Side-chain swaps in a nanobody against an Rha family regulator

A tryptophan, set on a helix one turn from a lysine, is the most distinctive residue of this site. It belongs to an Rha family transcriptional regulator from Enterobacterales, and the binder is a 125-residue nanobody. Every structure here is a prediction, and each verdict on binding is computed from those modelled interfaces rather than measured.

The target, possibly one domain of the full protein: MTMQSNNIDLMNDKLVDMVFITEFTGLSDKWFYKLISEGKFPKPIKLGRSSRWKESELKEWLYERIEQSRL

The starting nanobody: EVQLVESGGGLVQPGGSLRLSCAASGFTSPAVLMAWFRQAPGKEREGVSGIIEALGSTYYADSVKGRFTISSDNAKNTVYLQMNSLRPEDTAVYYCARLTLQPGGDSEAELRIYWGKGTLVTVSS

Folding the sequences together gives this model.
């Protein structure tokens, strides 16, 4: 699967929060913070006390999981 | 019990259209990706199209781009594949796939794949 979205999607690159990520994946926030601490998920963009991620970063992370599964 | 049920297959003439549906039931984990695969007799199963609804992302194999459209209706837990300009080489059993994530060992996300029973599409020449 080609990672075509990473260069073109800047105009569509929304920010998402941890609530969105946990609802989308079904995984807990605690689990994602562990991944971040281990360098296995992108560090957040800090907006004051709020944490955000680029939607494109979440998509790229997901595609890596899919390619590792050899679908 | 989790279930994926495809429907909408059948016999169609070249140049015709079909719309496949995949209804999901019983799942407690959200789908990170819904996809359509197909397998022609004597061939390996191949990916056709996929959708990440939450991110607004779609994917198409080169062989179907411009002819097939994937869409979803979250209220009905259903994914669709609109197939236009069908060709004899599109003849195959079409399978719906639902991909979910769960925690794996060593802080890795484990991908789970659920398959439907398949629906036959025959494009007669």
């Amino acid at each position: 699967m080609t990672m075509q979205s990473n260069n073109i999607d800047l105009m569509n690159d929304k920010l998402v929060d941890m609530v969105f990520i946990t609802e989308f994946t079904g995984l807990s926030d605690k689990w994602f913070y562990k991944l971040i601490s281990e360098g296995k998920f992108p560090k957040p963009i800090k907006l004051g006390r709020s944490s955000r991620w680029k939607e494109s970063e979440l998509k790229e992370w997901l595609y890596e999981r899919i390619e590792q599964s050899r679908l | 019990e989790v279930q994926l049920v495809e429907s909408g297959g059948g016999l169609v003439q070249p140049g015709g259209s079909l719309r496949l549906s995949c209804a999901a039931s019983g799942f407690t984990s959200p789908a990170v990706l819904m996809a359509w695969f197909r397998q022609a007799p004597g061939k390996e199963r191949e990916g056709v199209s996929g959708i990440i609804e939450a991110l607004g992302s779609t994917y198409y194999a080169d062989s179907v781009k411009g002819r097939f459209t994937i869409s979803s209706d979250n209220a009905k837990n259903t994914v669709y594949l609109q197939m236009n300009s069908l060709r004899p080489e599109d003849t195959a059993v079409y399978y719906c796939a639902r991909l979910t994530l769960q925690p794996g060992g060593d802080s890795e996300a484990e991908l789970r794949i659920y398959w439907g029973k398949g629906t036959l599409v025959t494009v007669s020449s």

Numbering is sequential along each chain, with no antibody scheme. The nanobody's CDR1 and CDR2 lie against a largely helical surface that includes the target's Phe24 and Leu62. CDR3 reaches that tryptophan, Trp31, along with the target's Trp61, Lys40 and terminal Leu71. Each mutant is built on and compared with the incumbent, the best design so far, which at first is the starting nanobody.

L55V+L101I gives a large predicted loss. In the incumbent, Leu55 of CDR2 rests against the target's Phe20, Phe24, Glu55 and Lys59, while Leu101 of CDR3 meets the target's Thr25, Leu27 and Trp61. The mutant has no reliable docked arrangement. Both swaps stay hydrophobic but branch closer to the backbone, so shape may be the problem, though neither can be blamed individually.

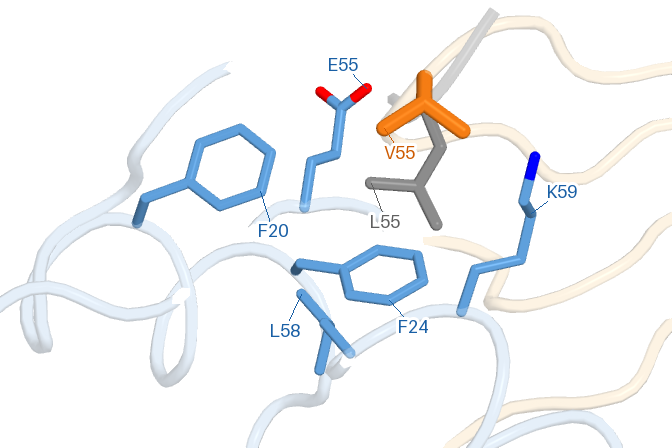
L55V laid onto the incumbent's pose near Phe20, Phe24, Glu55, Leu58 and Lys59, with the old side chain gray, the new one orange and target residues blue. The close-ups each come from a single predicted structure, whose polar contacts are dashed; the description keeps to bonds found in a majority of the models.

With P103G, computed binding goes down. The CDR3 proline lies against the target's Leu27 and Trp31, whereas glycine only grazes Leu27. Proline offers a nonpolar ring and restrains the backbone, and losing either property could account for the drop.

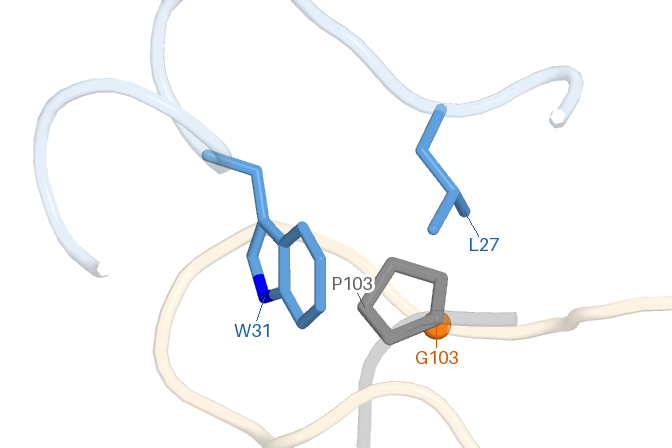
P103G with the target's Leu27 and Trp31.

L111F underperforms badly in silico. Leu111, in CDR3, sits against the target's Ile66 and Ser69, and with phenylalanine there the complex cannot be modelled with confidence. A rigid aromatic ring is probably too much to fit against this helix.

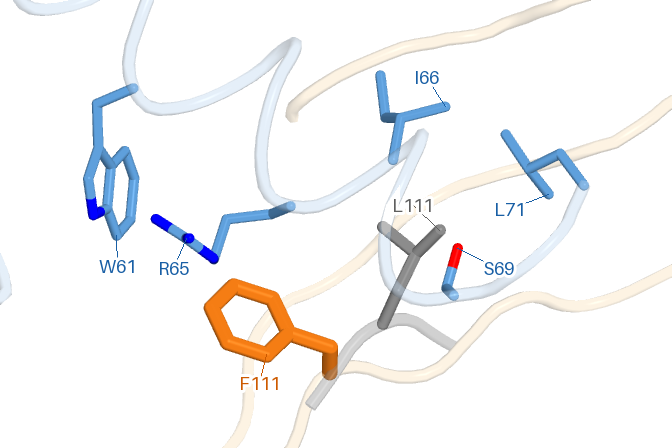
L111F among the target's Trp61, Arg65, Ile66, Ser69 and Leu71.

For L33I+L55I, predicted affinity is lower. In CDR1, Leu33 only brushes the target's Ile66, and isoleucine settles against it and Leu62. The binder's Ile55, however, keeps the target's Glu55 and Lys59 while letting go of Phe20 and Phe24, although neighbouring Ala54 picks up Phe20. In CDR3, Leu99 loses the target's Leu71 and Leu101 loses its Leu27. The lost packing seems to outweigh the new, but the cost cannot be pinned on one swap.

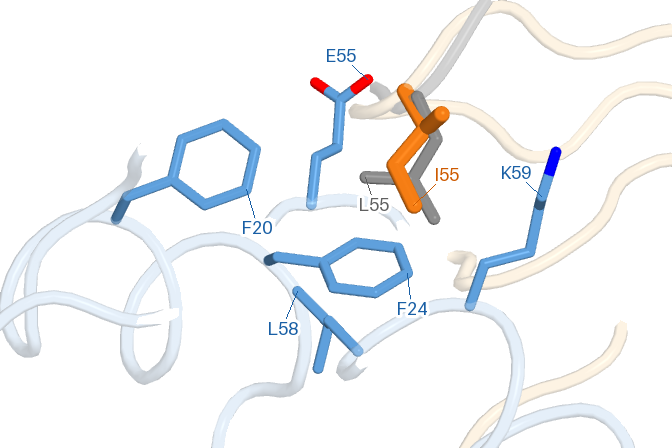
L55I with the target's Phe20, Phe24, Glu55, Leu58 and Lys59.

D106N is predicted to be harmful. Asp106 in CDR3 makes a backbone hydrogen bond with the target's Lys40, while asparagine holds no lasting contact and the nanobody shifts. The binder's Leu33 gains the target's Leu62, Tyr63 and Ile66, but Pro30 leaves Thr25 and Gly26, and Leu99 leaves Leu71. A backbone bond need not depend on the side chain, so the acid may act indirectly, holding the loop in shape near the lysine.

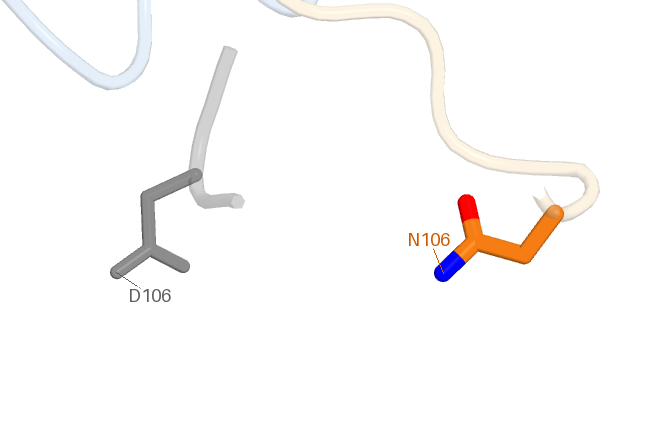
D106N, with the old binder laid onto the new pose and no target residue near enough to draw.

S57R also comes out as a predicted loss. Ser57 in CDR2 hydrogen-bonds to the target's Lys59. Arginine instead forms a salt bridge with the target's Glu55, but brings its positive charge close to that lysine. Elsewhere the binder's Tyr59 gains a hydrogen bond and packing with the target's Tyr63, and Ala109 reaches the target's Arg65. Repulsion and the lost serine bond plausibly cost more than these additions return.

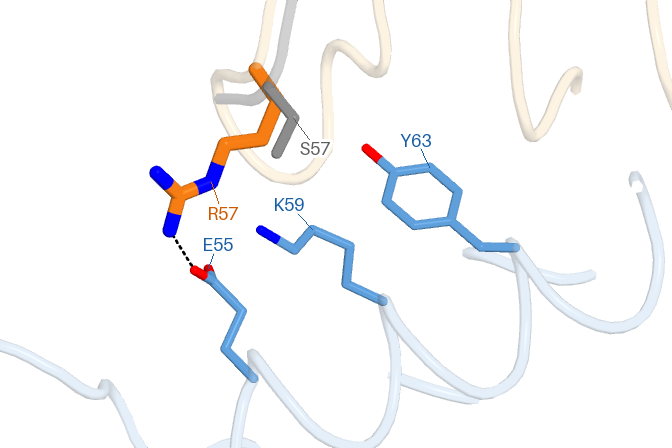
S57R beside the target's Glu55, Lys59 and Tyr63.

Computed binding falls with L101Q+I113Y, and the mutant has no trustworthy pose. Glutamine puts a polar amide where Leu101 meets the target's Thr25, Leu27 and Trp61. Tyrosine puts a large ring where Ile113, late in CDR3, touches the target's Leu71. Either could spoil a nonpolar fit.

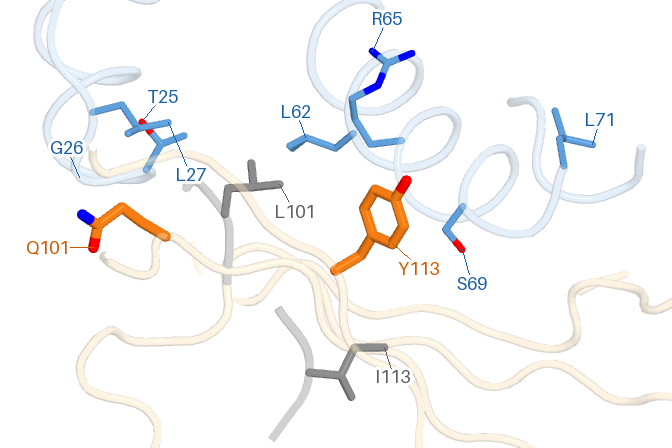
L101Q+I113Y with the target's Thr25, Gly26, Leu27, Leu62, Arg65, Ser69 and Leu71.

L55E leaves predicted affinity far lower. The leucine's packing against the target's Phe20, Phe24, Glu55 and Lys59 gives way to no dependable docking at all. Although the lysine might seem to invite an acid, a carboxylate here would also face aromatic rings and the target's own glutamate. This lone swap suggests that the position needs a hydrophobic side chain.

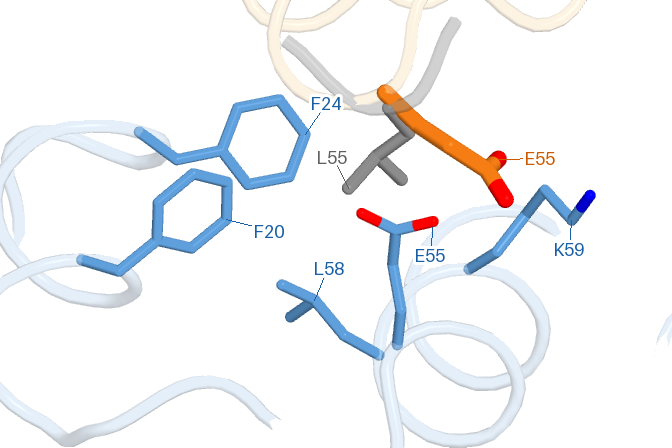
L55E laid onto the incumbent's pose, near the target's Phe20, Phe24, Glu55, Leu58 and Lys59.

V32T is predicted to be very harmful. Val32 in CDR1 nestles against the target's Phe24 and Leu62, and the threonine mutant finds no convincing pose. The side chains have nearly the same shape, with a hydroxyl replacing a methyl, so the likely penalty is burying a polar group against a surface that cannot hydrogen-bond to it.

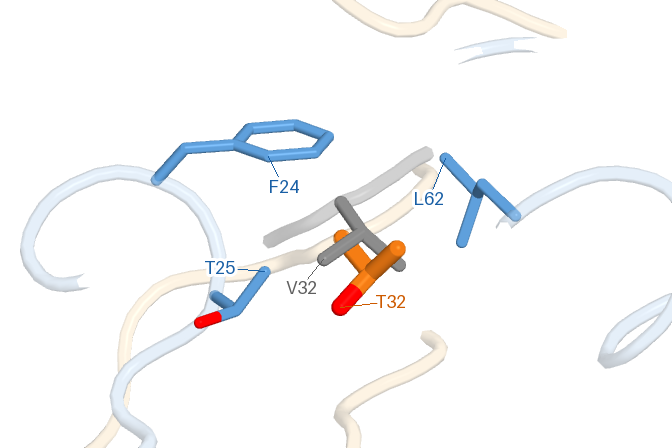
V32T with the target's Phe24, Thr25 and Leu62.

L33M outperforms the incumbent in silico and takes its place. Methionine in this CDR1 position makes only glancing contact with the target's Ile66, as leucine does, and the binder's Leu99 actually loses the target's Leu71. The contacts do not explain the improvement.

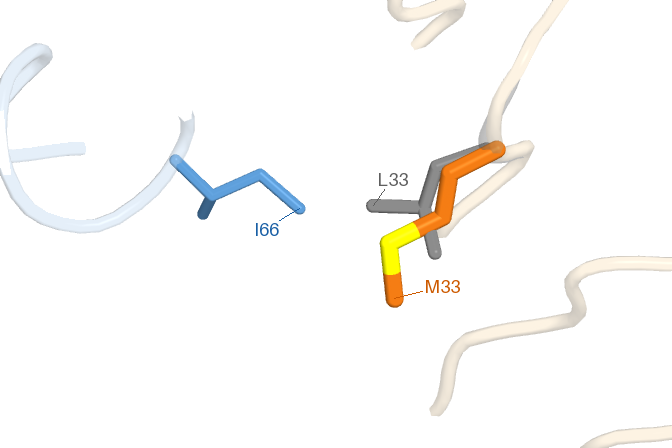
L33M and the target's Ile66.

L111V+I113V brings a predicted gain, and both valines are carried forward alongside Met33. Val111 keeps the leucine's contacts with the target's Ile66 and Ser69 and adds Arg65, while Val113 stays on the target's Leu71. Other parts of CDR3 benefit too: Leu99 recovers Leu71, Leu101 reaches the target's Leu62, and Glu108 forms a salt bridge with Arg65. Smaller side chains may let the loop seat more closely, which fits the result with Phe111, but the credit belongs to the pair.

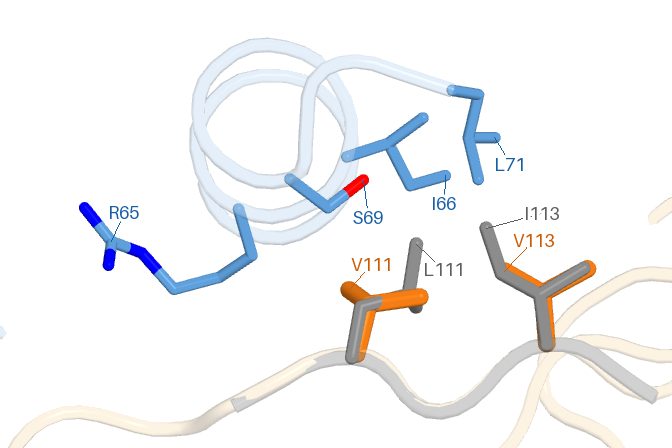
L111V+I113V against the target's Arg65, Ile66, Ser69 and Leu71.

E108Q is predicted to be harmless, with no real benefit, and the incumbent stays. Glu108 in CDR3 forms salt bridges with the target's Lys40 and Arg65, whereas glutamine has just a hydrogen bond to Arg65. The charge pairing apparently contributes little, as often happens when water can compete for the partners.

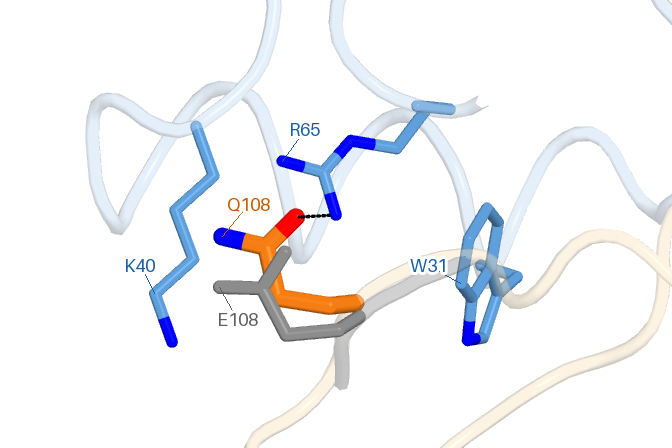
E108Q near the target's Trp31, Lys40 and Arg65.

P30Y+D106Q underperforms in silico. Pro30 in CDR1 fits against the target's Thr25 and Gly26, while tyrosine merely skims Glu23 and Phe24. The binder's Gln106 preserves the backbone hydrogen bond with the target's Lys40, so that bond does not strictly need an aspartate. In CDR2, Ser57 loses its bond to the target's Lys59. The visible damage is in CDR1 and CDR2, but removing the acid at 106 may contribute as well.

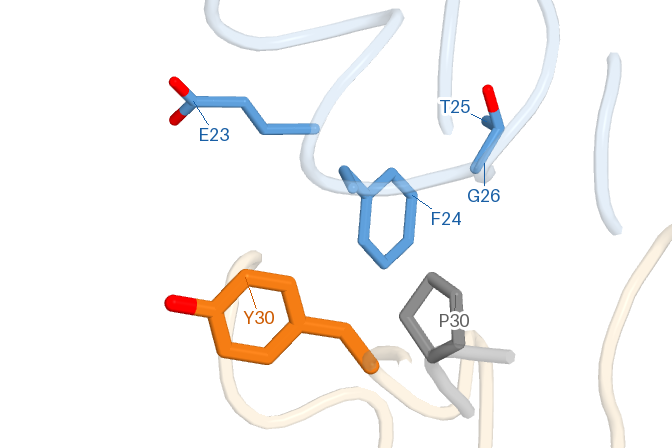
P30Y with the target's Glu23, Phe24, Thr25 and Gly26.

With A109T, computed binding goes up, and this mutant becomes the incumbent. Ala109 in CDR3 lies against the target's Trp31, Trp61 and Arg65. Threonine keeps the Trp61 packing, gives up Arg65 and hydrogen-bonds to Trp31, which is the likely source of the gain. The contrast with V32T is instructive: here threonine has a polar partner as well as a ring to lean on.

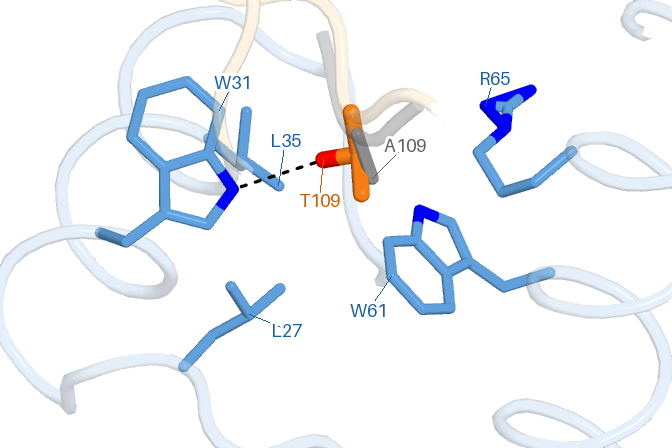
A109T among the target's Leu27, Trp31, Leu35, Trp61 and Arg65.

L55I+S107D leaves predicted affinity about the same and is not kept. The binder's Ile55 again loses the target's Phe24, though this time it retains Phe20, Glu55 and Lys59. In CDR3, Ser107 hydrogen-bonds to the target's Lys34 and Glu38 and touches Lys40. Aspartate packs against Lys34 and Glu38, forming a salt bridge with the lysine but putting like charge beside the glutamate. The binder's Met33 also gains the target's Tyr63 and Ile66. Gains and losses may simply cancel.

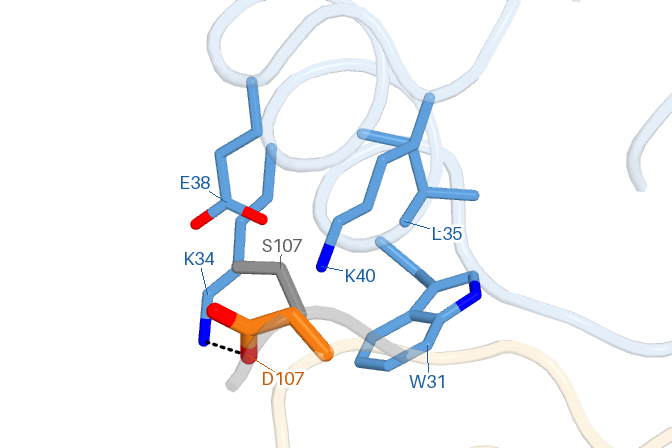
S107D with the target's Trp31, Lys34, Leu35, Glu38 and Lys40.

A large predicted loss follows P30S+L99N. The binder's Pro30 rests on the target's Gly26, while serine, like tyrosine before it, has only faint contact with Glu23 and Phe24. In CDR3, asparagine holds nothing consistently where Leu99 covers the target's Ile66 and Leu71. Nonpolar packing disappears in both loops, and either change could account for much of the drop.

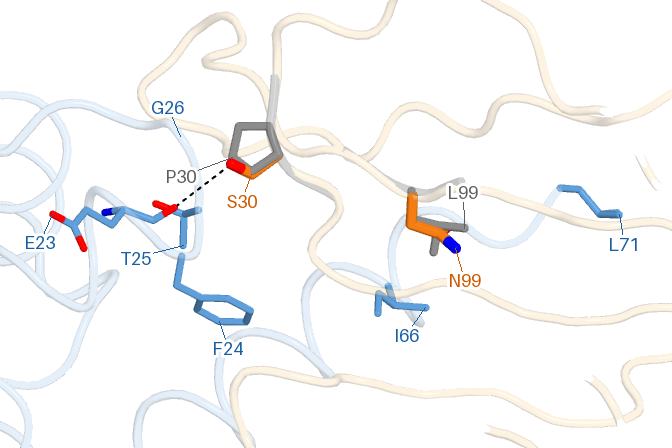
P30S+L99N with the target's Glu23, Phe24, Thr25, Gly26, Ile66 and Leu71.

S107N+V111Y sends computed binding sharply down, and no credible pose emerges. Asparagine replaces the serine that bonds to the target's Lys34 and Glu38, and tyrosine replaces the valine fitted against the target's Arg65, Ile66 and Ser69. The ring is the stronger suspect, since phenylalanine at 111 gives a large predicted loss by itself, but the asparagine is not tested separately.

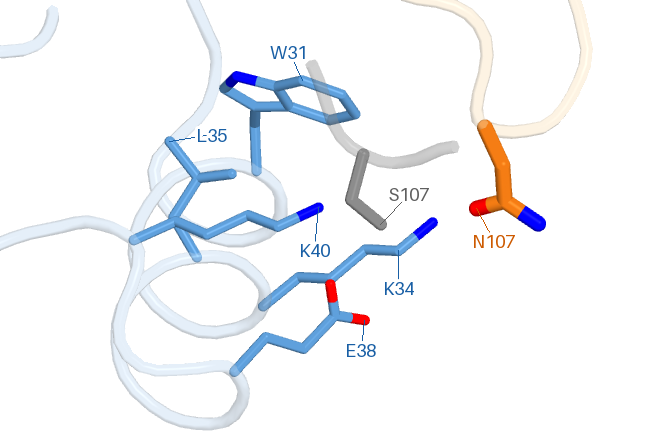
S107N laid onto the incumbent's pose, near the target's Trp31, Lys34, Leu35, Glu38 and Lys40.

E108I performs about as well as the incumbent in silico and does not replace it. The binder's Glu108, by now paired only with the target's Lys40, gives way to an isoleucine that hardly reaches the target's Trp31 and Arg65. As with glutamine, removing the charge costs little, suggesting that this side chain carries little of the interface.

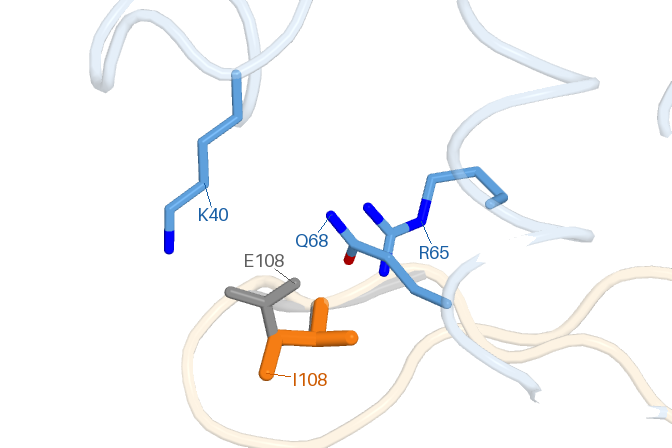
E108I near the target's Lys40, Arg65 and Gln68.

The best design overall is therefore L33M+A109T+L111V+I113V. It far outperforms the starting nanobody in silico, and its interface is predicted with confidence.

Its sequence: EVQLVESGGGLVQPGGSLRLSCAASGFTSPAVMMAWFRQAPGKEREGVSGIIEALGSTYYADSVKGRFTISSDNAKNTVYLQMNSLRPEDTAVYYCARLTLQPGGDSETEVRVYWGKGTLVTVSS

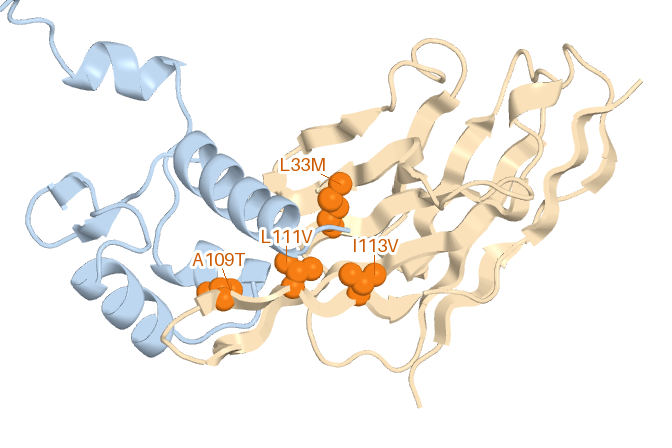
The final complex, with the target pale blue, the binder pale orange and side chains that differ from the start as orange spheres.

What the predictions favor against this target is close nonpolar packing with a few well-placed hydroxyls. The binder's Val32 and Leu55 should stay hydrophobic against the target's Phe24 and its neighbours, and Pro103 should keep its ring on the target's Leu27 and Trp31. The binder's Pro30, Leu99 and Leu101 also look worth keeping, though they are only ever changed in paired swaps. Small aliphatic side chains suit binder positions 111 and 113, facing the target from Arg65 to Leu71, and methionine is preferred at 33 for reasons the contacts leave open.

Among the binder's polar residues, the models favor threonine at 109, bonded to the target's Trp31, serine at 57, bonded to its Lys59, and aspartate at 106, beside its Lys40. Serine at 107 suits the oppositely charged Lys34 and Glu38 of the target, while position 108 is tolerant. The changes predicted to be worth avoiding are an aromatic ring at 111, a polar or charged group at 32 or 55, glycine at 103, and a positive charge at 57 next to the target's lysine.